Tuning a nanobody against ribosomal protein uS4c

The target is small ribosomal subunit protein uS4c: MSRYRGPRLKKIRRLGALPGLTSKGTRPGSDLRNQFRSGKRSQYRIRLEEKQKLRFHYGLTERQLLRYVHIAGKAKGSTGQVLLQLLEMRLDNILFRLGMAPTIPGARQLVNHRHILVNGRIVDIPSYRCKPRDIITTKDKQRSKVLIQNNMDSSTREELPKHLTLDSFQHKGLVNQIIDSKWVGLKINELLVVEYYSRQT

The starting nanobody is: QVQLVESGGGLVQVGGSLRLSCVVSGSFSDNWVRGWYRQAPGKRREMVADIFPEGITEYAGSVKGRFTISRDNAKKTSYLQMNNVKPEDTGVYYCRLSGRGNYWGQGTQVTVSS

Structure prediction before any mutation:
Amino acid sequence: MSRYRGPRLKKIRRLGALPGLTSKGTRPGSDLRNQFRSGKRSQYRIRLEEKQKLRFHYGLTERQLLRYVHIAGKAKGSTGQVLLQLLEMRLDNILFRLGMAPTIPGARQLVNHRHILVNGRIVDIPSYRCKPRDIITTKDKQRSKVLIQNNMDSSTREELPKHLTLDSFQHKGLVNQIIDSKWVGLKINELLVVEYYSRQT
Amino acid sequence: QVQLVESGGGLVQVGGSLRLSCVVSGSFSDNWVRGWYRQAPGKRREMVADIFPEGITEYAGSVKGRFTISRDNAKKTSYLQMNNVKPEDTGVYYCRLSGRGNYWGQGTQVTVSS
Repeated sequence: MSRYRGPRLKKIRRLGALPGLTSKGTRPGSDLRNQFRSGKRSQYRIRLEEKQKLRFHYGLTERQLLRYVHIAGKAKGSTGQVLLQLLEMRLDNILFRLGMAPTIPGARQLVNHRHILVNGRIVDIPSYRCKPRDIITTKDKQRSKVLIQNNMDSSTREELPKHLTLDSFQHKGLVNQIIDSKWVGLKINELLVVEYYSRQT
Repeated sequence: QVQLVESGGGLVQVGGSLRLSCVVSGSFSDNWVRGWYRQAPGKRREMVADIFPEGITEYAGSVKGRFTISRDNAKKTSYLQMNNVKPEDTGVYYCRLSGRGNYWGQGTQVTVSS
């Protein structure tokens, strides 16, 4: 008699490392929920899991992700690469990559609570699309400064991505160019994500 | 692991010019901030100039129009060209490199005399 194990596996263990979702260490686990042999179902599951990896890393609803896929599909170039650029240039993600928050949900909280300025103005929209020459600073309040400093002090030693510049002394970030897809911090096969949605007509 | 070495400090007459250099060695990237700070006796260390990637620069108001920061990525060097120096420019000049951390040189003395 096989044991029902259901869909209670944690998203992190099933999907592998999701650095945008949690700062805690993760180990990719084997997926024991396969109830079907390899074949068509396995290909669907591979695409689904890759899409879920993207969605959970960036903290998106299904509707939001679909919208980005449609925007990317209308743009020039590879839909998958444009999709990653759109997601990586979100303000909440930029804050995470700068180390001003330990996770993307944490970065979203900083933005929602009006701790963040872009070009000298408060931006409280986590999905704000950053562009080259945007300057990202913290609100000039002691609470905001302490919060950001604590996050940067506890940040990992991961190298700063090449499209970003950080003056950690002044709590100042600069977006110096649009991200090159090779600098994306999530191991992802974006083609599988695009293929998942191409079958959703 | 990262080392910064300033050179070019010394005595300069009011209205004169001086060029400071900062050579960086060790593991760093071109998208990091390079800058110069200075400290007069009895004062806090203050920003003089910063240079960001793509030639974006920032200057303290007291030096704007007189000082120019530049960088040579191939030589891993930043420069502070100090023109029309004033007595208030006297102090120890520190080069700075900022990525996730902040790195400082040991400083070079600049003394402006009449």

The structures and binding effects described here are plausible, but all are computed and none is measured.

In round 1, what comes of mutating the nanobody from E to L at position 54 (CDR2) and S to G at position 98 (CDR3), numbering sequentially along each chain?

Prediction: Computed binding goes up, and this becomes the running best. E54 only grazed the target's N176, whereas L54 lies against N176 and R133 and hydrogen-bonds to R133 through its backbone. G98 gives up serine's hydrogen bonds to the target backbone. Leucine's closer fit may explain the gain, though neither mutation is tested alone.

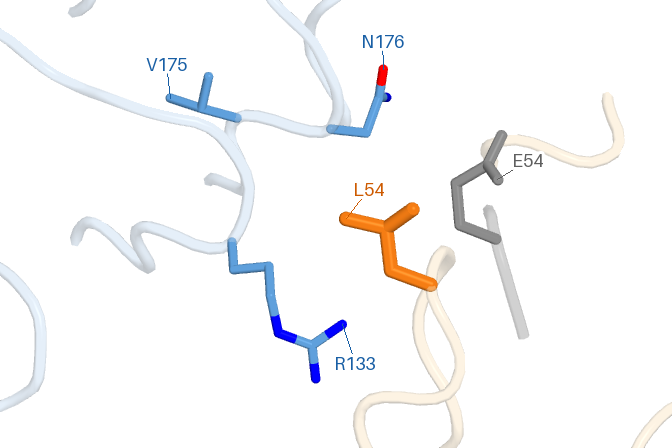
E to L at position 54 near R133, V175 and N176, with the old side chain gray, the new one orange and target residues blue. Throughout, dashed lines are the polar contacts of just the one model drawn; some don't hold up in repeat predictions, and the text doesn't count them.

How does the running best respond in round 2 to F to I at position 52 (CDR2) and G to N at position 98?

Prediction: Predicted affinity falls sharply. I52 touches the target's T165 and L174 but loses phenylalanine's contact with K172. N98 hydrogen-bonds to the target's S168, yet neighboring G99 loses its backbone pairing with that residue. The aromatic ring, the glycine's flexibility or both may be missed.

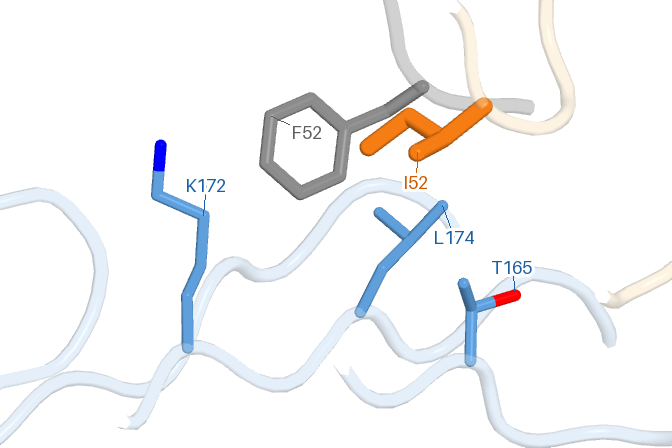
F to I at position 52, with target T165, K172 and L174.

What about round 3, with P to M at position 53, L to I at position 54 and N to F at position 102 (CDR3)?

Prediction: Predicted affinity is lower. M53 trades proline's contacts with the target's T165 and L174 for N176, and I54 loses the backbone hydrogen bond to R133. F102 meets the target's F169, as asparagine did. Proline may help hold CDR2 in shape.

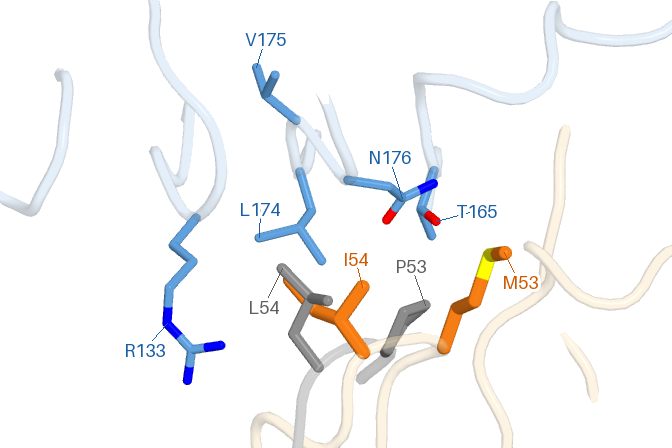
P to M at position 53 and L to I at position 54, with target R133, T165, L174 and N176.

Round 4 tries N to H at position 31 (CDR1) and R to Q at position 100 (CDR3). What follows?

Prediction: Computed binding goes down steeply. H31 loses a hydrogen bond to the backbone of the target's K162. Q100 keeps its backbone bond to S168 but, probably because it is shorter, reaches neither R157 nor L160 on the target.

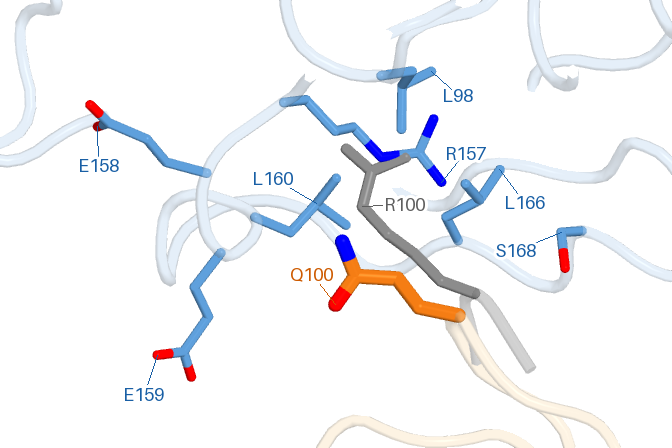
R to Q at position 100, with target R157, L160 and S168.

Where does round 5 lead, with I to V at position 56 (CDR2) and R to G at position 100?

Prediction: Predicted affinity decreases greatly. V56 retains the target's R133 and L174 and adds I135. G100, however, makes no stable contact, and G99 loses its backbone pairing with the target's S168. Removing the long arginine is the likelier cause.

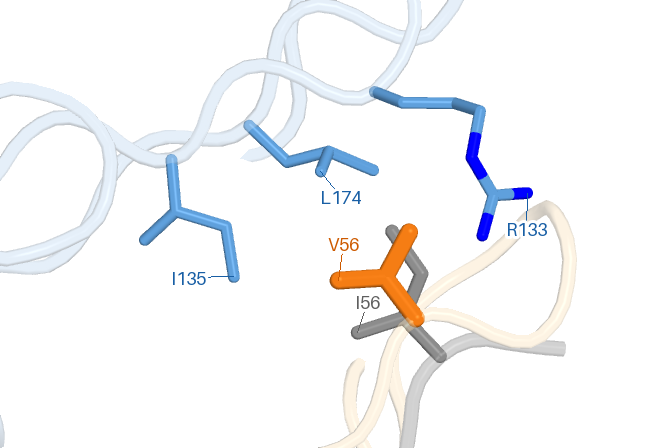
I to V at position 56, with target R133, I135 and L174.

In round 6, what is the effect of D to E at position 50 (CDR2), R to Y at position 100 and N to M at position 102?

Prediction: The combination is predicted to be neutral, so the running best stays. Y100 spreads over the target's L98, R157 to L160 and L166, and hydrogen-bonds to the R97 backbone. M102 touches S168 as well as F169. E50 keeps the bond to the target's Q170 but brings negative charge near D167. Gains and losses may cancel.

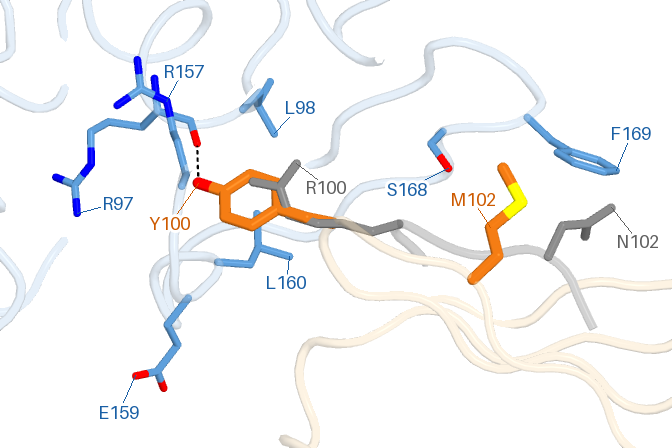
R to Y at position 100 and N to M at position 102, with target R97, L98, L160 and F169.

How does round 7 fare, with V to L at position 33 (CDR1), R to S at position 96 (CDR3) and R to W at position 100?

Prediction: The set is predicted to be strongly deleterious. The variant cannot be placed reliably, so its contacts are unknown. Previously V33 touched the target's D167 and R96 formed a salt bridge with it, which serine cannot do.

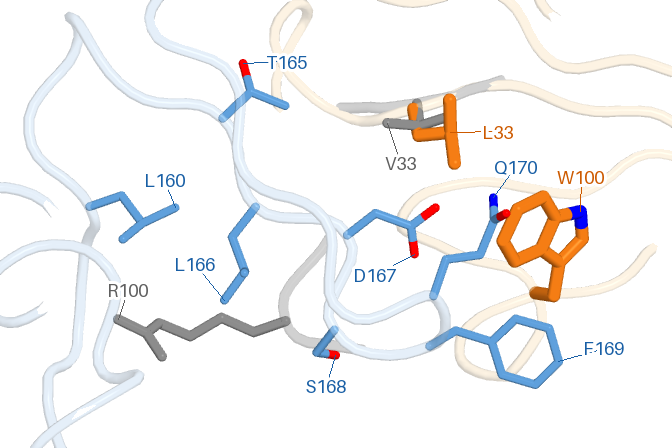
V to L at position 33 and R to W at position 100, laid onto the earlier pose near target L160, D167 and S168.

What do F to T at position 52 and I to E at position 56 bring in round 8?

Prediction: Predicted affinity is far lower, and the binding arrangement is uncertain. F52 lay against the target's K172, and I56 against R133 and L174. A small polar residue and a charged one probably cover this surface less well.

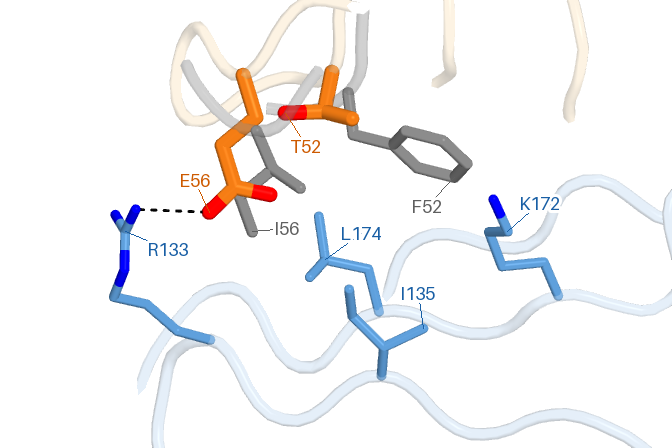
F to T at position 52 and I to E at position 56, with target R133, K172 and L174.

Round 9 pairs V to I at position 33 with R to L at position 96. What is the result?

Prediction: Computed binding goes down. I33 still touches the target's D167, but L96 loses both the salt bridge to D167 and the contact with F169. The backbone bonds from G99 and R100 to the target's S168 also disappear, suggesting that R96 helps seat CDR3.

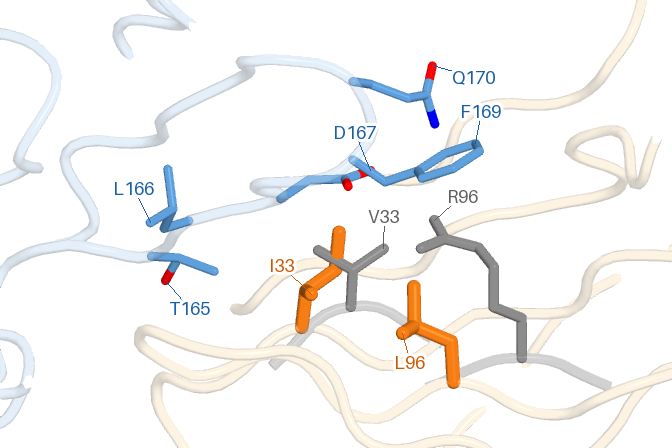
V to I at position 33 and R to L at position 96, with target D167 and F169.

What happens in round 10 with V to H at position 33, R to N at position 96 and G to M at position 98?

Prediction: Predicted affinity falls a long way, and no dependable complex emerges. N96 lacks the charge that paired with the target's D167, while H33 and M98 add bulk beside it. Any of these could contribute.

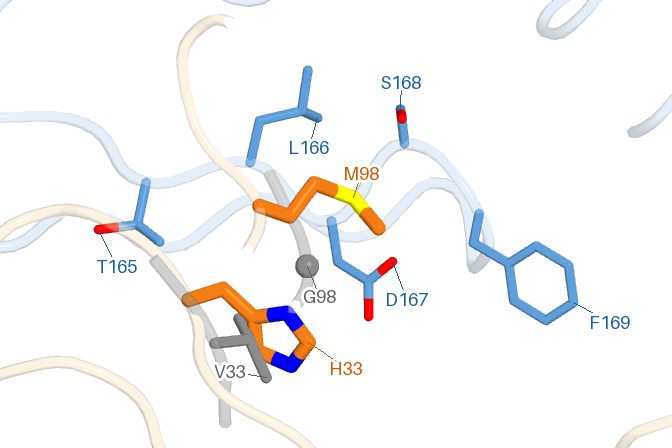
V to H at position 33 and G to M at position 98, with target L166, D167 and S168.

And round 11, with F to W at position 52 and N to L at position 102?

Prediction: Predicted affinity is essentially unchanged, and neither mutation is kept. The larger W52 covers the target's T165, D167 and L174 as well as K172. L102 still meets the target's F169, but the nanobody's R96 and W104 lose touch with it, perhaps offsetting the wider coverage.

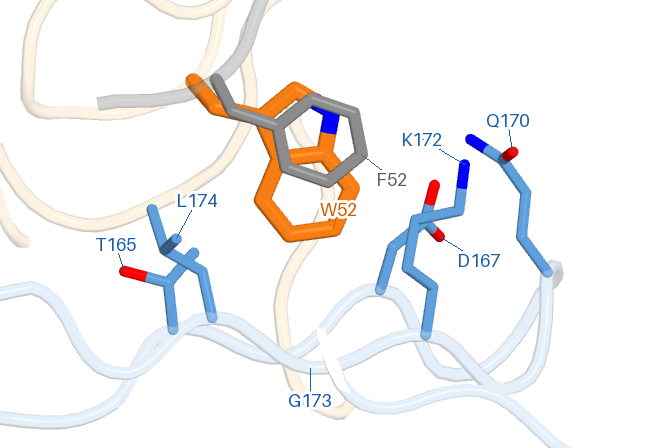
F to W at position 52, with target T165, D167, K172 and L174.

In round 12, how do F to H at position 52, L to K at position 54 and I to T at position 56 perform?

Prediction: Computed binding goes down markedly, with no trustworthy placement. Three hydrophobic side chains that covered the target's R133, K172, L174 and N176 become polar, and K54 may also be repelled by R133.

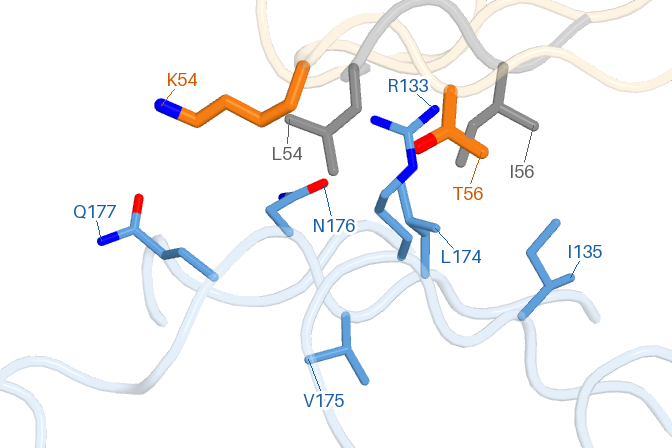
L to K at position 54 and I to T at position 56, with target R133, L174 and N176.

Round 13 combines I to M at position 56, G to F at position 98 and N to S at position 102. What results?

Prediction: Predicted affinity decreases sharply. Without a reliable structure, contacts cannot explain why. G98 sat beside the target's L166 and D167, where a phenyl ring may not fit, and flexible methionine may replace I56 poorly.

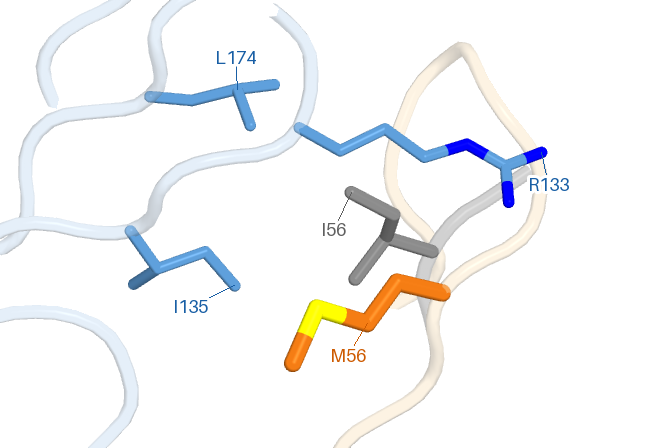
I to M at position 56, with target R133, I135 and L174.

What does round 14 yield, with N to L at position 31 and G to D at position 101 (CDR3)?

Prediction: Predicted affinity rises, and both mutations enter the running best. L31 exchanges a hydrogen bond to the target's K162 for packing against it, keeping its backbone bond to T165. Where G101 only brushed the target's S168, D101 forms a salt bridge with R157. Neighboring R100 gains hydrogen bonds to the target's S155 and T156. The new charge pair plausibly helps, though its share is unknown.

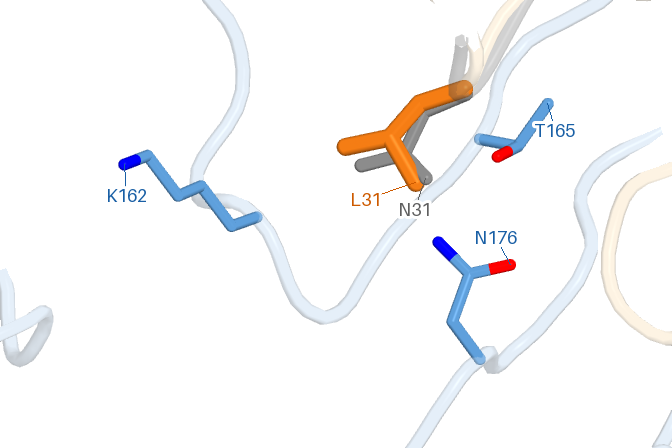
N to L at position 31, with target K162, T165 and N176.

How does round 15 turn out, with F to W at position 52, E to D at position 58 (CDR2) and N to S at position 102?

Prediction: Predicted affinity increases, making this the running best. W52 extends phenylalanine's contacts with the target's K172 and L174 to T165, D167 and G173. The shorter D58 preserves the salt bridge to K172, while S102 largely withdraws from F169. Tryptophan came with no gain in round 11, so any benefit may depend on the accompanying residues.

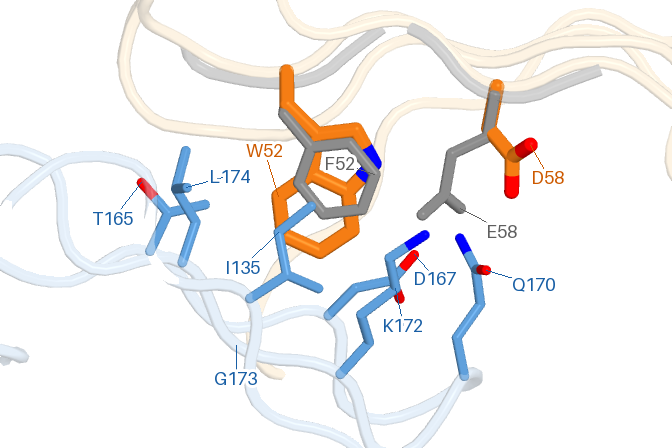
F to W at position 52 and E to D at position 58, with target T165, D167, K172 and L174.

What of round 16, with D to H at position 50 and W to E at position 52?

Prediction: Predicted affinity is much lower, and the nanobody's position is unresolved. D50 had hydrogen-bonded to the target's Q170. Glutamate removes the broad ring of W52 and could put negative charge beside the target's D167.

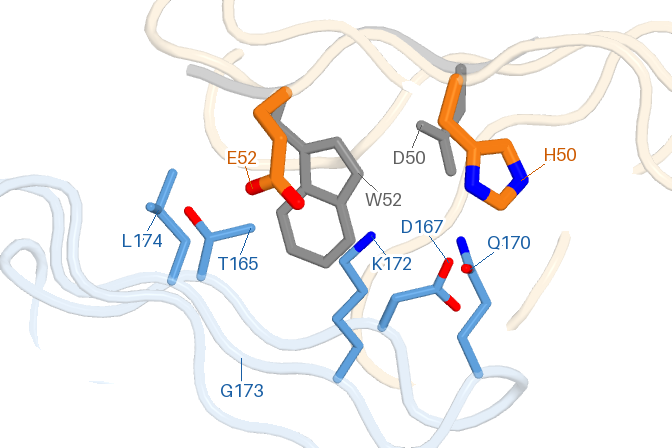
D to H at position 50 and W to E at position 52, laid onto the earlier pose near target D167, Q170 and K172.

In round 17, what follows from P to Y at position 53 and R to Y at position 96?

Prediction: The pair is predicted to be deleterious. Y96 still touches the target's F169 but replaces the D167 salt bridge with a hydrogen bond. Y53 leaves the target's T165 and L174 for N176, and L54 loses its backbone bond to R133, echoing round 3.

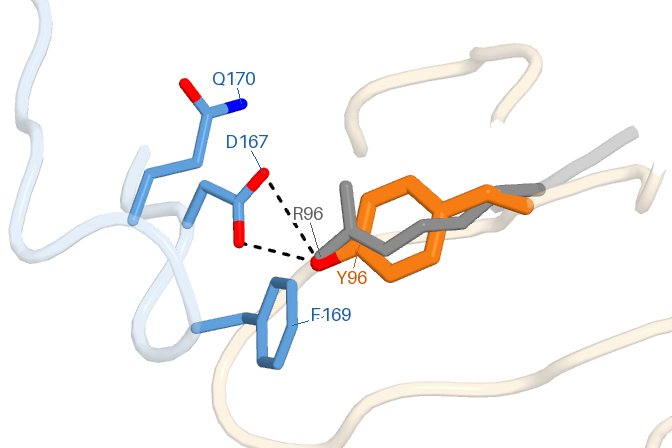
R to Y at position 96, with target D167, F169 and Q170.

The best design overall carries the mutations from rounds 1, 14 and 15, and its predicted affinity is far higher than at the start: QVQLVESGGGLVQVGGSLRLSCVVSGSFSDLWVRGWYRQAPGKRREMVADIWPLGITDYAGSVKGRFTISRDNAKKTSYLQMNNVKPEDTGVYYCRLGGRDSYWGQGTQVTVSS

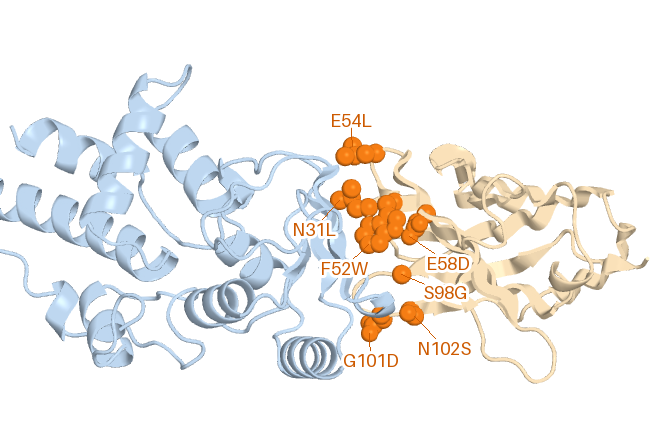
The final complex, with the target pale blue, the nanobody pale orange and the side chains that differ from the start as orange spheres.

What does this target want from a binder? In CDR2, the predictions favor a large aromatic residue at position 52, proline at 53 and hydrophobic L54 and I56, together covering the target's R133, T165, K172, L174 and N176. In CDR1, L31 suits the target's K162. They also favor three charge pairs: nanobody R96 with target D167, an acid at 58 with K172, and D101 with R157.

In CDR3, the predictions favor glycine at 98, backbone pairing between G99 and the target's S168, and a side chain at 100 that reaches L160, as arginine and tyrosine do. Position 102 appears tolerant. They argue against polar residues in the CDR2 patch, bulk at 98, shortening 100 and replacing R96, although each of these was tested only alongside other mutations.